# Designing a minibinder against an Amycolatopsis M41 peptidase domain

The surface this binder covers is a short loop rich in aromatic residues, the helical stretches on either side of it, and an arginine from a more distant helix. It belongs to a peptidase M41 domain-containing protein from Amycolatopsis, and the sequence shown may be just one domain of that protein. The binder is a helical miniprotein of 93 residues. All structures and outcomes here come from a structural model, so they are plausible predictions that no experiment has checked.

Target sequence: MGRPRYDTDEALALGALAAHEAGHGVIAVVQGIEVAHCHLDTTSGHTRHRDVSADQPEISLAILLAGQEAEAYWLTRYAGYWFGSALRAAADSSEHDLCEVRRLRRHTGLSEGRIRSRTRSLVRRHWSRIDRAAHRLYTRGHLSGSAL

Starting binder: GKEEAEKAIDDFEAAYKKAFKGEEYDQAKRYLDNLRDKVKKGKMTDAELDKAIADQKKDVKDALKEVKDEDLKKAIQAALDALIDAQEKAFRS

This is the structural model for those sequences.
Amino acid sequence: MGRPRYDTDEALALGALAAHEAGHGVIAVVQGIEVAHCHLDTTSGHTRHRDVSADQPEISLAILLAGQEAEAYWLTRYAGYWFGSALRAAADSSEHDLCEVRRLRRHTGLSEGRIRSRTRSLVRRHWSRIDRAAHRLYTRGHLSGSAL
Amino acid sequence: GKEEAEKAIDDFEAAYKKAFKGEEYDQAKRYLDNLRDKVKKGKMTDAELDKAIADQKKDVKDALKEVKDEDLKKAIQAALDALIDAQEKAFRS
């Protein structure tokens, strides 16, 4: 049997963060939004993509929610979480994203529940791509948008 | 003890499997397999136990919203109650 891919608490924390950023990146790309890169260091990460919050707010909401949703699905596969528990854990690490979701909802009146359901389906549909991107990001600290 | 907790996990999984298929069952099974490993190792702090029980209650409550068969809901809830009791007996200091 080979070594577990994520075999310490620190590796699991960093892997979850990588999945969060890969989720933003891949879900942006599959919705036709240009992504410059994903970046990860030991304590933080980011995904830089074209800002579409003004002209495509549904797509922007889906990208924001994709971090939490991808991280949650990753936790169910690598860290022994049940999905509801995974969403709660990922929400704790998604505070900035969820703050921006609330702000965008106030301006647009869009249904978070409907967009979250669609985002969850996209994450599951594109899971192998997100998983691969997350692992590359975890190991290299950086991933160009073209590699998503 | 350990054997009683393992039986409670098996009984809960059997009840849950009657209501849930596909990814919804597979996620629960992965969770329960992780719990089986903790039972075999024999270590869980009181804080970890409190969190596990809280998460189990919340996730099952949410899952049961999707179950229309009242007898099946009752069976899953009873299996959860037994699982909680077995975990308390096995791990609480």

On the target, Gly80, Tyr81 and Trp82 form the loop. Tyr73, Thr76 and Arg77 lie in the helix before it, Phe83, Gly84, Ser85 and Arg88 in the helix after it, and Arg124 farther along the chain.

The starting binder surrounds Trp82 with Phe12 and Tyr16 from helix 1, Ala28 and Tyr31 from helix 2, and Asp59 and Val60 from helix 3. Helix 2 also reaches toward Thr76 and Arg77, while helix 3 lies over Ser85 and Arg88. Each step makes substitutions in the current lead, meaning the best design so far, and is compared with it.

## 1. K58Y

K58Y is predicted to stabilize the complex greatly. The binder's Lys58, on helix 3, lies against the target's Arg88, bringing positive charges together. Tyr58 removes that pairing and rests against Gly84, Ser85 and Arg88, while the binder's Asp59 gains a hydrogen bond to the Gly84 backbone. An aromatic ring plausibly suits this spot because it can lie flat over a glycine and alongside an arginine.

Helix 2 gives up some contacts: Glu23 with Tyr73, the salt bridge from Glu24 to Arg124, and the hydrogen bond from Arg30 to the Thr76 backbone. The gain evidently outweighs these losses, and the Tyr58 design becomes the current lead.

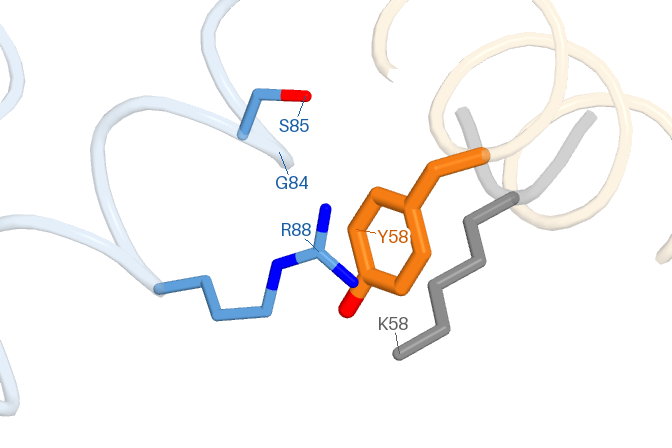
K58Y beside target Gly84, Ser85 and Arg88, with the old side chain in gray, the new one in orange and target residues in blue. The close-ups each come from a single predicted structure, whose polar contacts are dashed; some don't hold up in repeat predictions, and the text doesn't count them.

## 2. V60T+D62E

With V60T+D62E, the design ranks better. Both positions are on helix 3. Val60 sits against the target's Trp82, whereas the similarly shaped but more polar Thr60 only grazes it. Neither Asp62 nor Glu62 has a lasting contact with the target.

The contacts do not explain the improvement, and neither substitution can be credited separately. Both are carried forward.

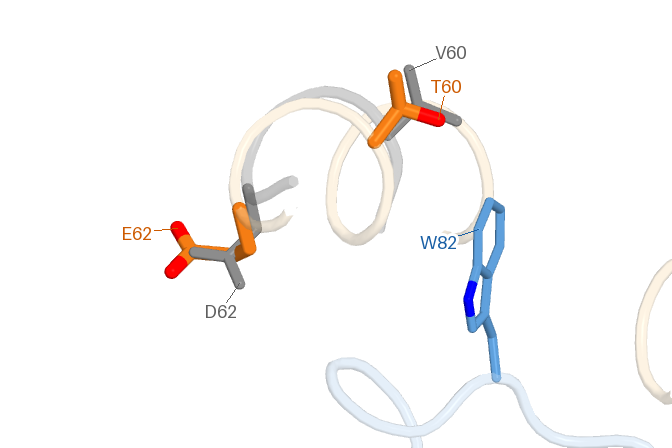
V60T+D62E, shown with target Trp82.

## 3. F12Y+Q56I

By the model, F12Y+Q56I makes the design much less likely to bind. On helix 1, Tyr12 touches the target's Trp82 just as Phe12 does. On helix 3, Ile56 presses against that ring, which Gln56 only brushes. Elsewhere, the binder's Arg30 leaves Arg77, and its Asp55 loses the hydrogen bond to Ser85 that it makes in the lead.

The added hydroxyl or the branched isoleucine may disturb the fit around the tryptophan, but this pair cannot tell us which. Both are dropped.

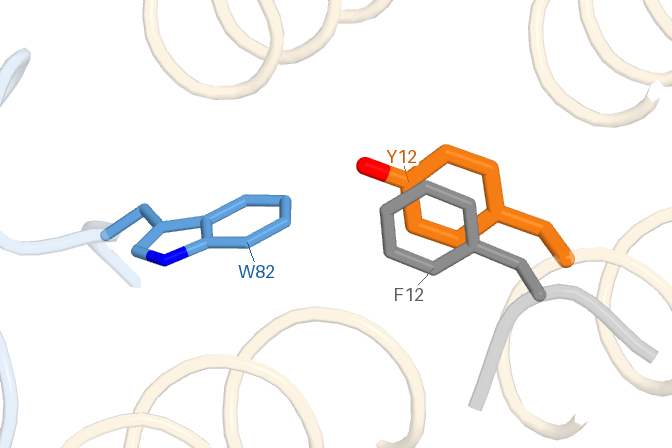
F12Y, shown with target Trp82.

## 4. Q27N+A28K

Q27N+A28K ranks far worse. In the lead, these helix 2 neighbours meet adjacent aromatics on the target: Gln27 lies against Phe83 and Ala28 against Trp82. The model cannot place the variant reliably, so there are no new contacts to interpret.

Asparagine shortens the reach of position 27, and lysine puts a long, charged chain where a methyl group meets the tryptophan. Either could be responsible, and the lead stays as it is.

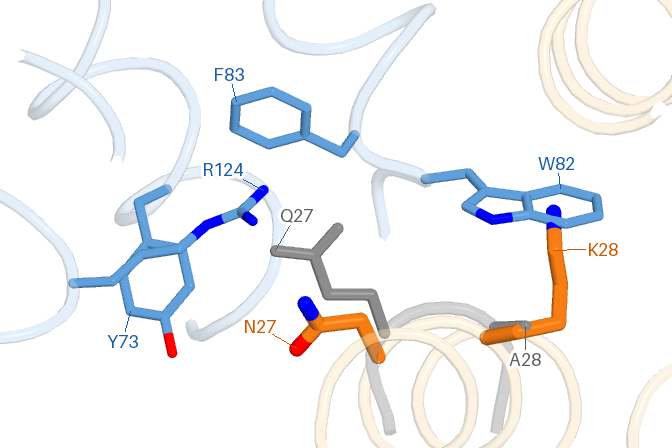
Q27N+A28K, with the variant laid onto the earlier design's pose, beside target Tyr73, Trp82, Phe83 and Arg124.

## 5. R30D+Q56W

The model predicts that R30D+Q56W strongly destabilizes the complex. The binder's Arg30, on helix 2, rests against the target's Arg77 despite their like charges. Asp30 might seem a natural partner for that arginine, but it makes no steady contact with the target. Trp56 settles against Trp82, and the binder's Tyr31 picks up a contact with Tyr81.

As in step 3, a hydrophobic residue at position 56 adds contact with Trp82 in a design that fares badly. Crowding is a possible cause, although both steps include another substitution. This pair is discarded.

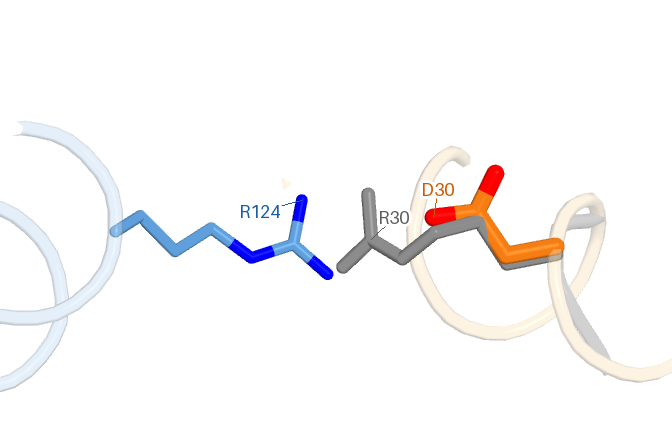
R30D, with the old binder laid onto the new pose, shown with target Arg124.

## 6. Y16M

Y16M makes binding more likely, according to the model. Tyr16 and Met16 both contact the target's Trp82 from helix 1, so the contacts alone do not account for the gain. A reasonable inference is that the slimmer, flexible methionine moulds to the tryptophan more easily than a rigid ring with a polar tip. Met16 joins the current lead.

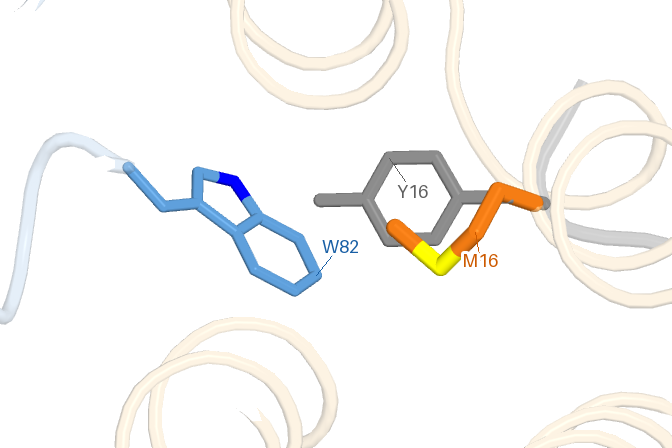
Y16M, shown with target Trp82.

## 7. D59W

D59W is predicted to destabilize the complex severely. The binder's Asp59 sits against Trp82, Gly84 and Ser85, hydrogen bonding to the backbone of Gly84 and Ser85 and to the Ser85 side chain. This looks like helix capping, in which a short carboxylate satisfies exposed backbone NH groups at the start of a helix.

Trp59 keeps only the Trp82 contact, and the binder shifts on the target. Its Gln27 trades a hydrogen bond to Thr76 for one to the Phe83 backbone, Phe12 leaves Trp82, and Arg30 leaves Arg77. A bulky ring appears unable to replace the polar network, so Asp59 stays.

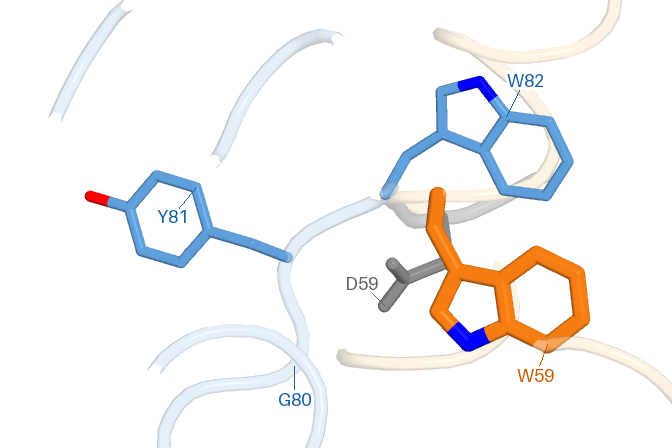
D59W, with the old binder laid onto the new pose, beside target Gly80, Tyr81 and Trp82.

## 8. D59K

D59K leaves the design far less likely to bind in the model, which finds no dependable arrangement of the complex. Lysine is longer than aspartate and donates hydrogen bonds instead of accepting them. It is probably a poor partner for the target's backbone at Gly84 and Ser85, and its positive charge would be unwelcome at the start of a helix. The lead is unchanged.

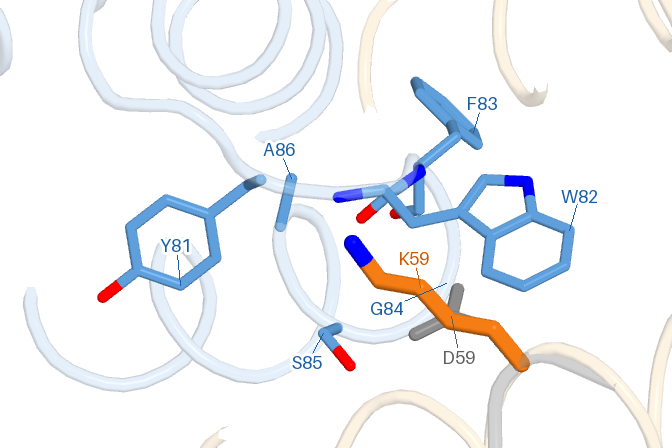
D59K, with the variant laid onto the earlier design's pose, beside target Tyr81, Trp82, Phe83, Gly84, Ser85 and Ala86.

## 9. E23I+R30Q

The pair E23I+R30Q ranks much worse. On helix 2, Ile23 keeps the contact that Glu23 has with the target's Arg124, but offers no complementary charge. Gln30 leaves Arg77 and hydrogen bonds to both the backbone and the side chain of Thr76. Meanwhile, the binder's Gln27 loses its hydrogen bond and its packing with that same threonine.

The new bonds may simply come at the expense of Gln27, though the change at position 23 could matter as much. Neither substitution is kept.

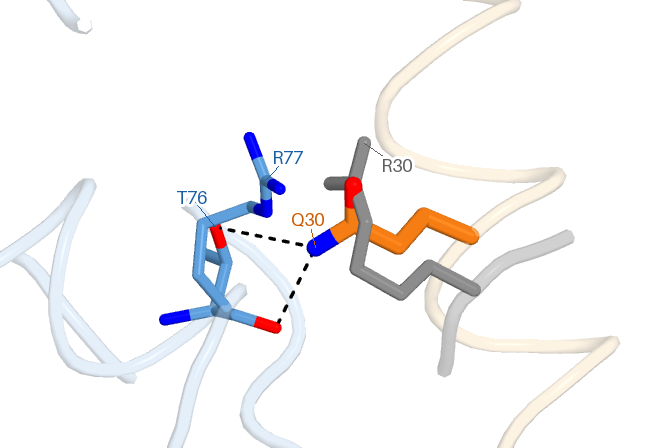
R30Q, shown with target Thr76 and Arg77.

## 10. E23D+Q27T

E23D+Q27T is predicted to destabilize the complex. Asp23 stays against the target's Arg124 and adds a salt bridge to it. Thr27, however, only skims Tyr73, Thr76, Trp82 and Phe83, whereas Gln27 hydrogen bonds to Thr76 and nestles against Thr76 and Phe83. The binder's Arg30 gains hydrogen bonds to Thr76, and Asp55 loses its bond to Ser85.

Threonine may be too short to do the glutamine's job, although its effect is not isolated. The new salt bridge does not rescue the pair, which is set aside.

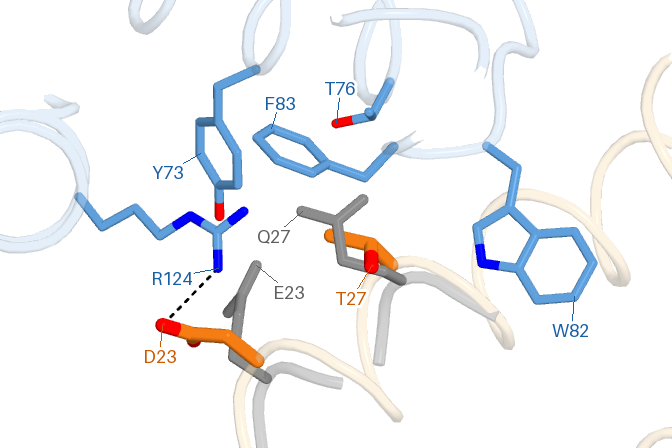
E23D+Q27T beside target Tyr73, Thr76, Trp82, Phe83 and Arg124.

## 11. E23K+A28I

By the model, binding becomes much less likely with E23K+A28I. Lys23 loses the contact with the target's Arg124, as one might expect between like charges. Ile28 still touches Trp82, but is much bulkier than alanine. The binder's Gln27 gives up its hydrogen bond to Thr76, touching Trp82 and bonding to the backbone of Tyr81 and Phe83 instead.

Repulsion, crowding or both could underlie the result. The lead retains Glu23 and Ala28.

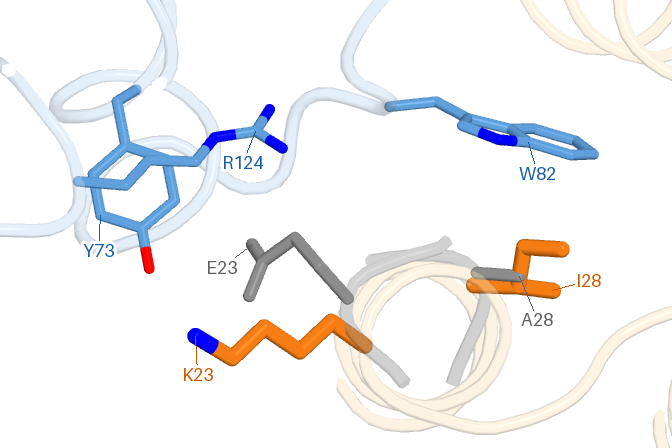
E23K+A28I beside target Tyr73, Trp82 and Arg124.

## 12. D59R

D59R ranks far worse, and the model cannot settle on a position for the binder. Arginine is rich in hydrogen bond donors, but the target's backbone at Gly84 and Ser85 seems to need an acceptor. As with lysine, both length and charge look unsuitable, and Asp59 remains.

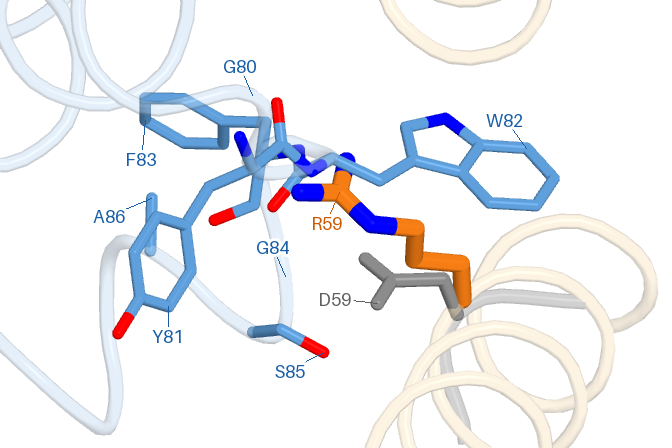
D59R, with the variant laid onto the earlier design's pose, beside target Gly80, Tyr81, Trp82, Phe83, Gly84, Ser85 and Ala86.

## 13. D55Q

D55Q leaves the predicted stability of the complex about the same. Asp55, on helix 3, touches and hydrogen bonds to the target's Ser85. The longer Gln55 still touches Ser85, reaches Tyr81, and hydrogen bonds to the Trp82 backbone instead. The binder's Lys51 also gains a hydrogen bond to Tyr81.

One set of polar contacts appears to be traded for another of similar value. With no clear advantage to the change, the lead keeps Asp55.

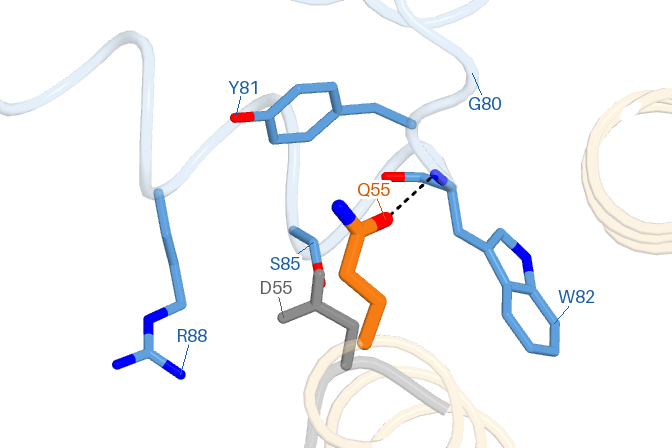
D55Q beside target Gly80, Tyr81, Trp82, Ser85 and Arg88.

## 14. E23P+D59N

A large destabilization is predicted for E23P+D59N, and the modelled placement is too uncertain to yield contacts. Proline removes the binder's acidic side chain beside the target's Arg124 and constrains the backbone of helix 2. Asparagine is nearly the size of Asp59, but lacks its charge and swaps an acceptor oxygen for a donor group.

The result fits a need for aspartate at position 59, but the proline prevents a clean test. Both substitutions are rejected.

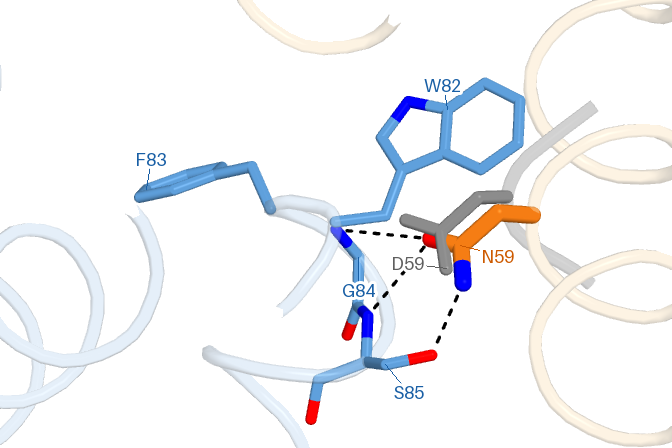
D59N beside target Trp82, Phe83, Gly84 and Ser85.

## 15. Y58D

Y58D makes the design much less likely to bind, by the model. In the lead, Tyr58 covers the target's Gly84 and Arg88, whereas Asp58 scarcely reaches Arg88. The binder's Asp55 gains a salt bridge to Arg88, Glu23 regains Tyr73, and Arg30 bonds to the Thr76 backbone. However, Gln27 loses its hydrogen bond to Thr76, and Asp59 no longer lies snugly against Ser85.

Aspartate removes the original like-charge pairing just as tyrosine does, so the benefit in step 1 probably also depends on the ring covering this surface. Tyr58 stays.

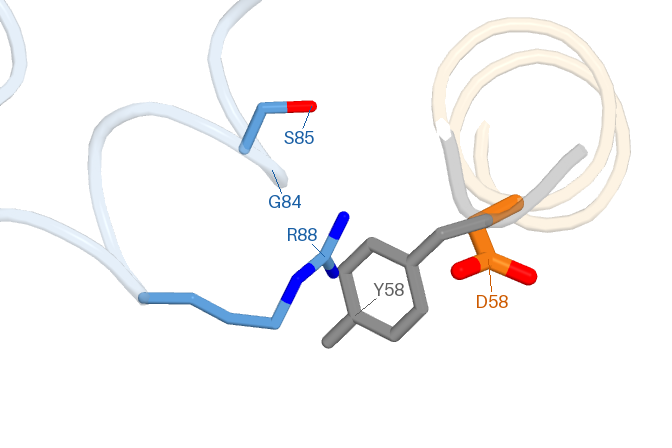
Y58D beside target Gly84, Ser85 and Arg88.

## The final design and what the target favors

The best design overall is the lead from step 6, carrying Y16M+K58Y+V60T+D62E. It ranks far better than the starting binder, and the model is confident of its interface.

Final binder: GKEEAEKAIDDFEAAMKKAFKGEEYDQAKRYLDNLRDKVKKGKMTDAELDKAIADQKYDTKEALKEVKDEDLKKAIQAALDALIDAQEKAFRS

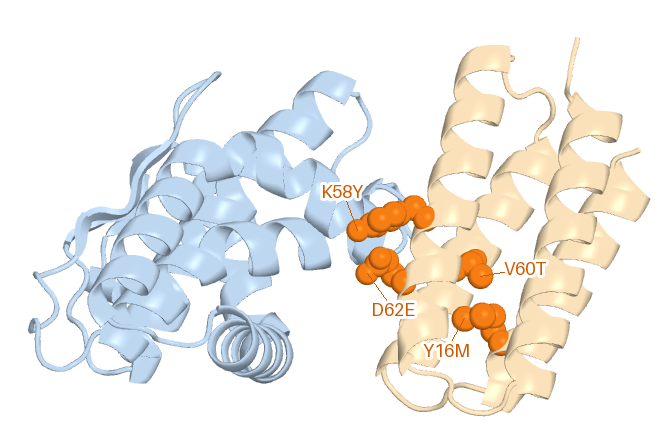
The whole final complex, with the target in pale blue, the binder in pale orange and side chains that differ from the start as orange spheres.

The predictions favor a binder that encloses the target's Trp82 and caps the helix that follows it. At binder position 59 they favor aspartate, whose short carboxylate bonds to Gly84 and Ser85; tryptophan, lysine and arginine each fare far worse. At position 58 they favor an aromatic tyrosine over Gly84 and Arg88, well ahead of either lysine or aspartate.

Around Trp82, methionine is preferred to tyrosine at position 16, alongside Phe12, Ala28 and Tyr31. Designs with larger residues at position 28 or hydrophobic ones at position 56 do poorly, though always with another substitution present. The same caution applies to the case for keeping Gln27 against Thr76 and Phe83, Glu23 beside Arg124, and Arg30 beside Arg77. Position 55 accepts aspartate or glutamine, and Thr60 and Glu62 are supported only as a pair.

Above all, the predictions argue against bulk or positive charge at position 59, and against accepting a new salt bridge or hydrogen bond at the cost of the close fit around Trp82, Gly84 and Ser85.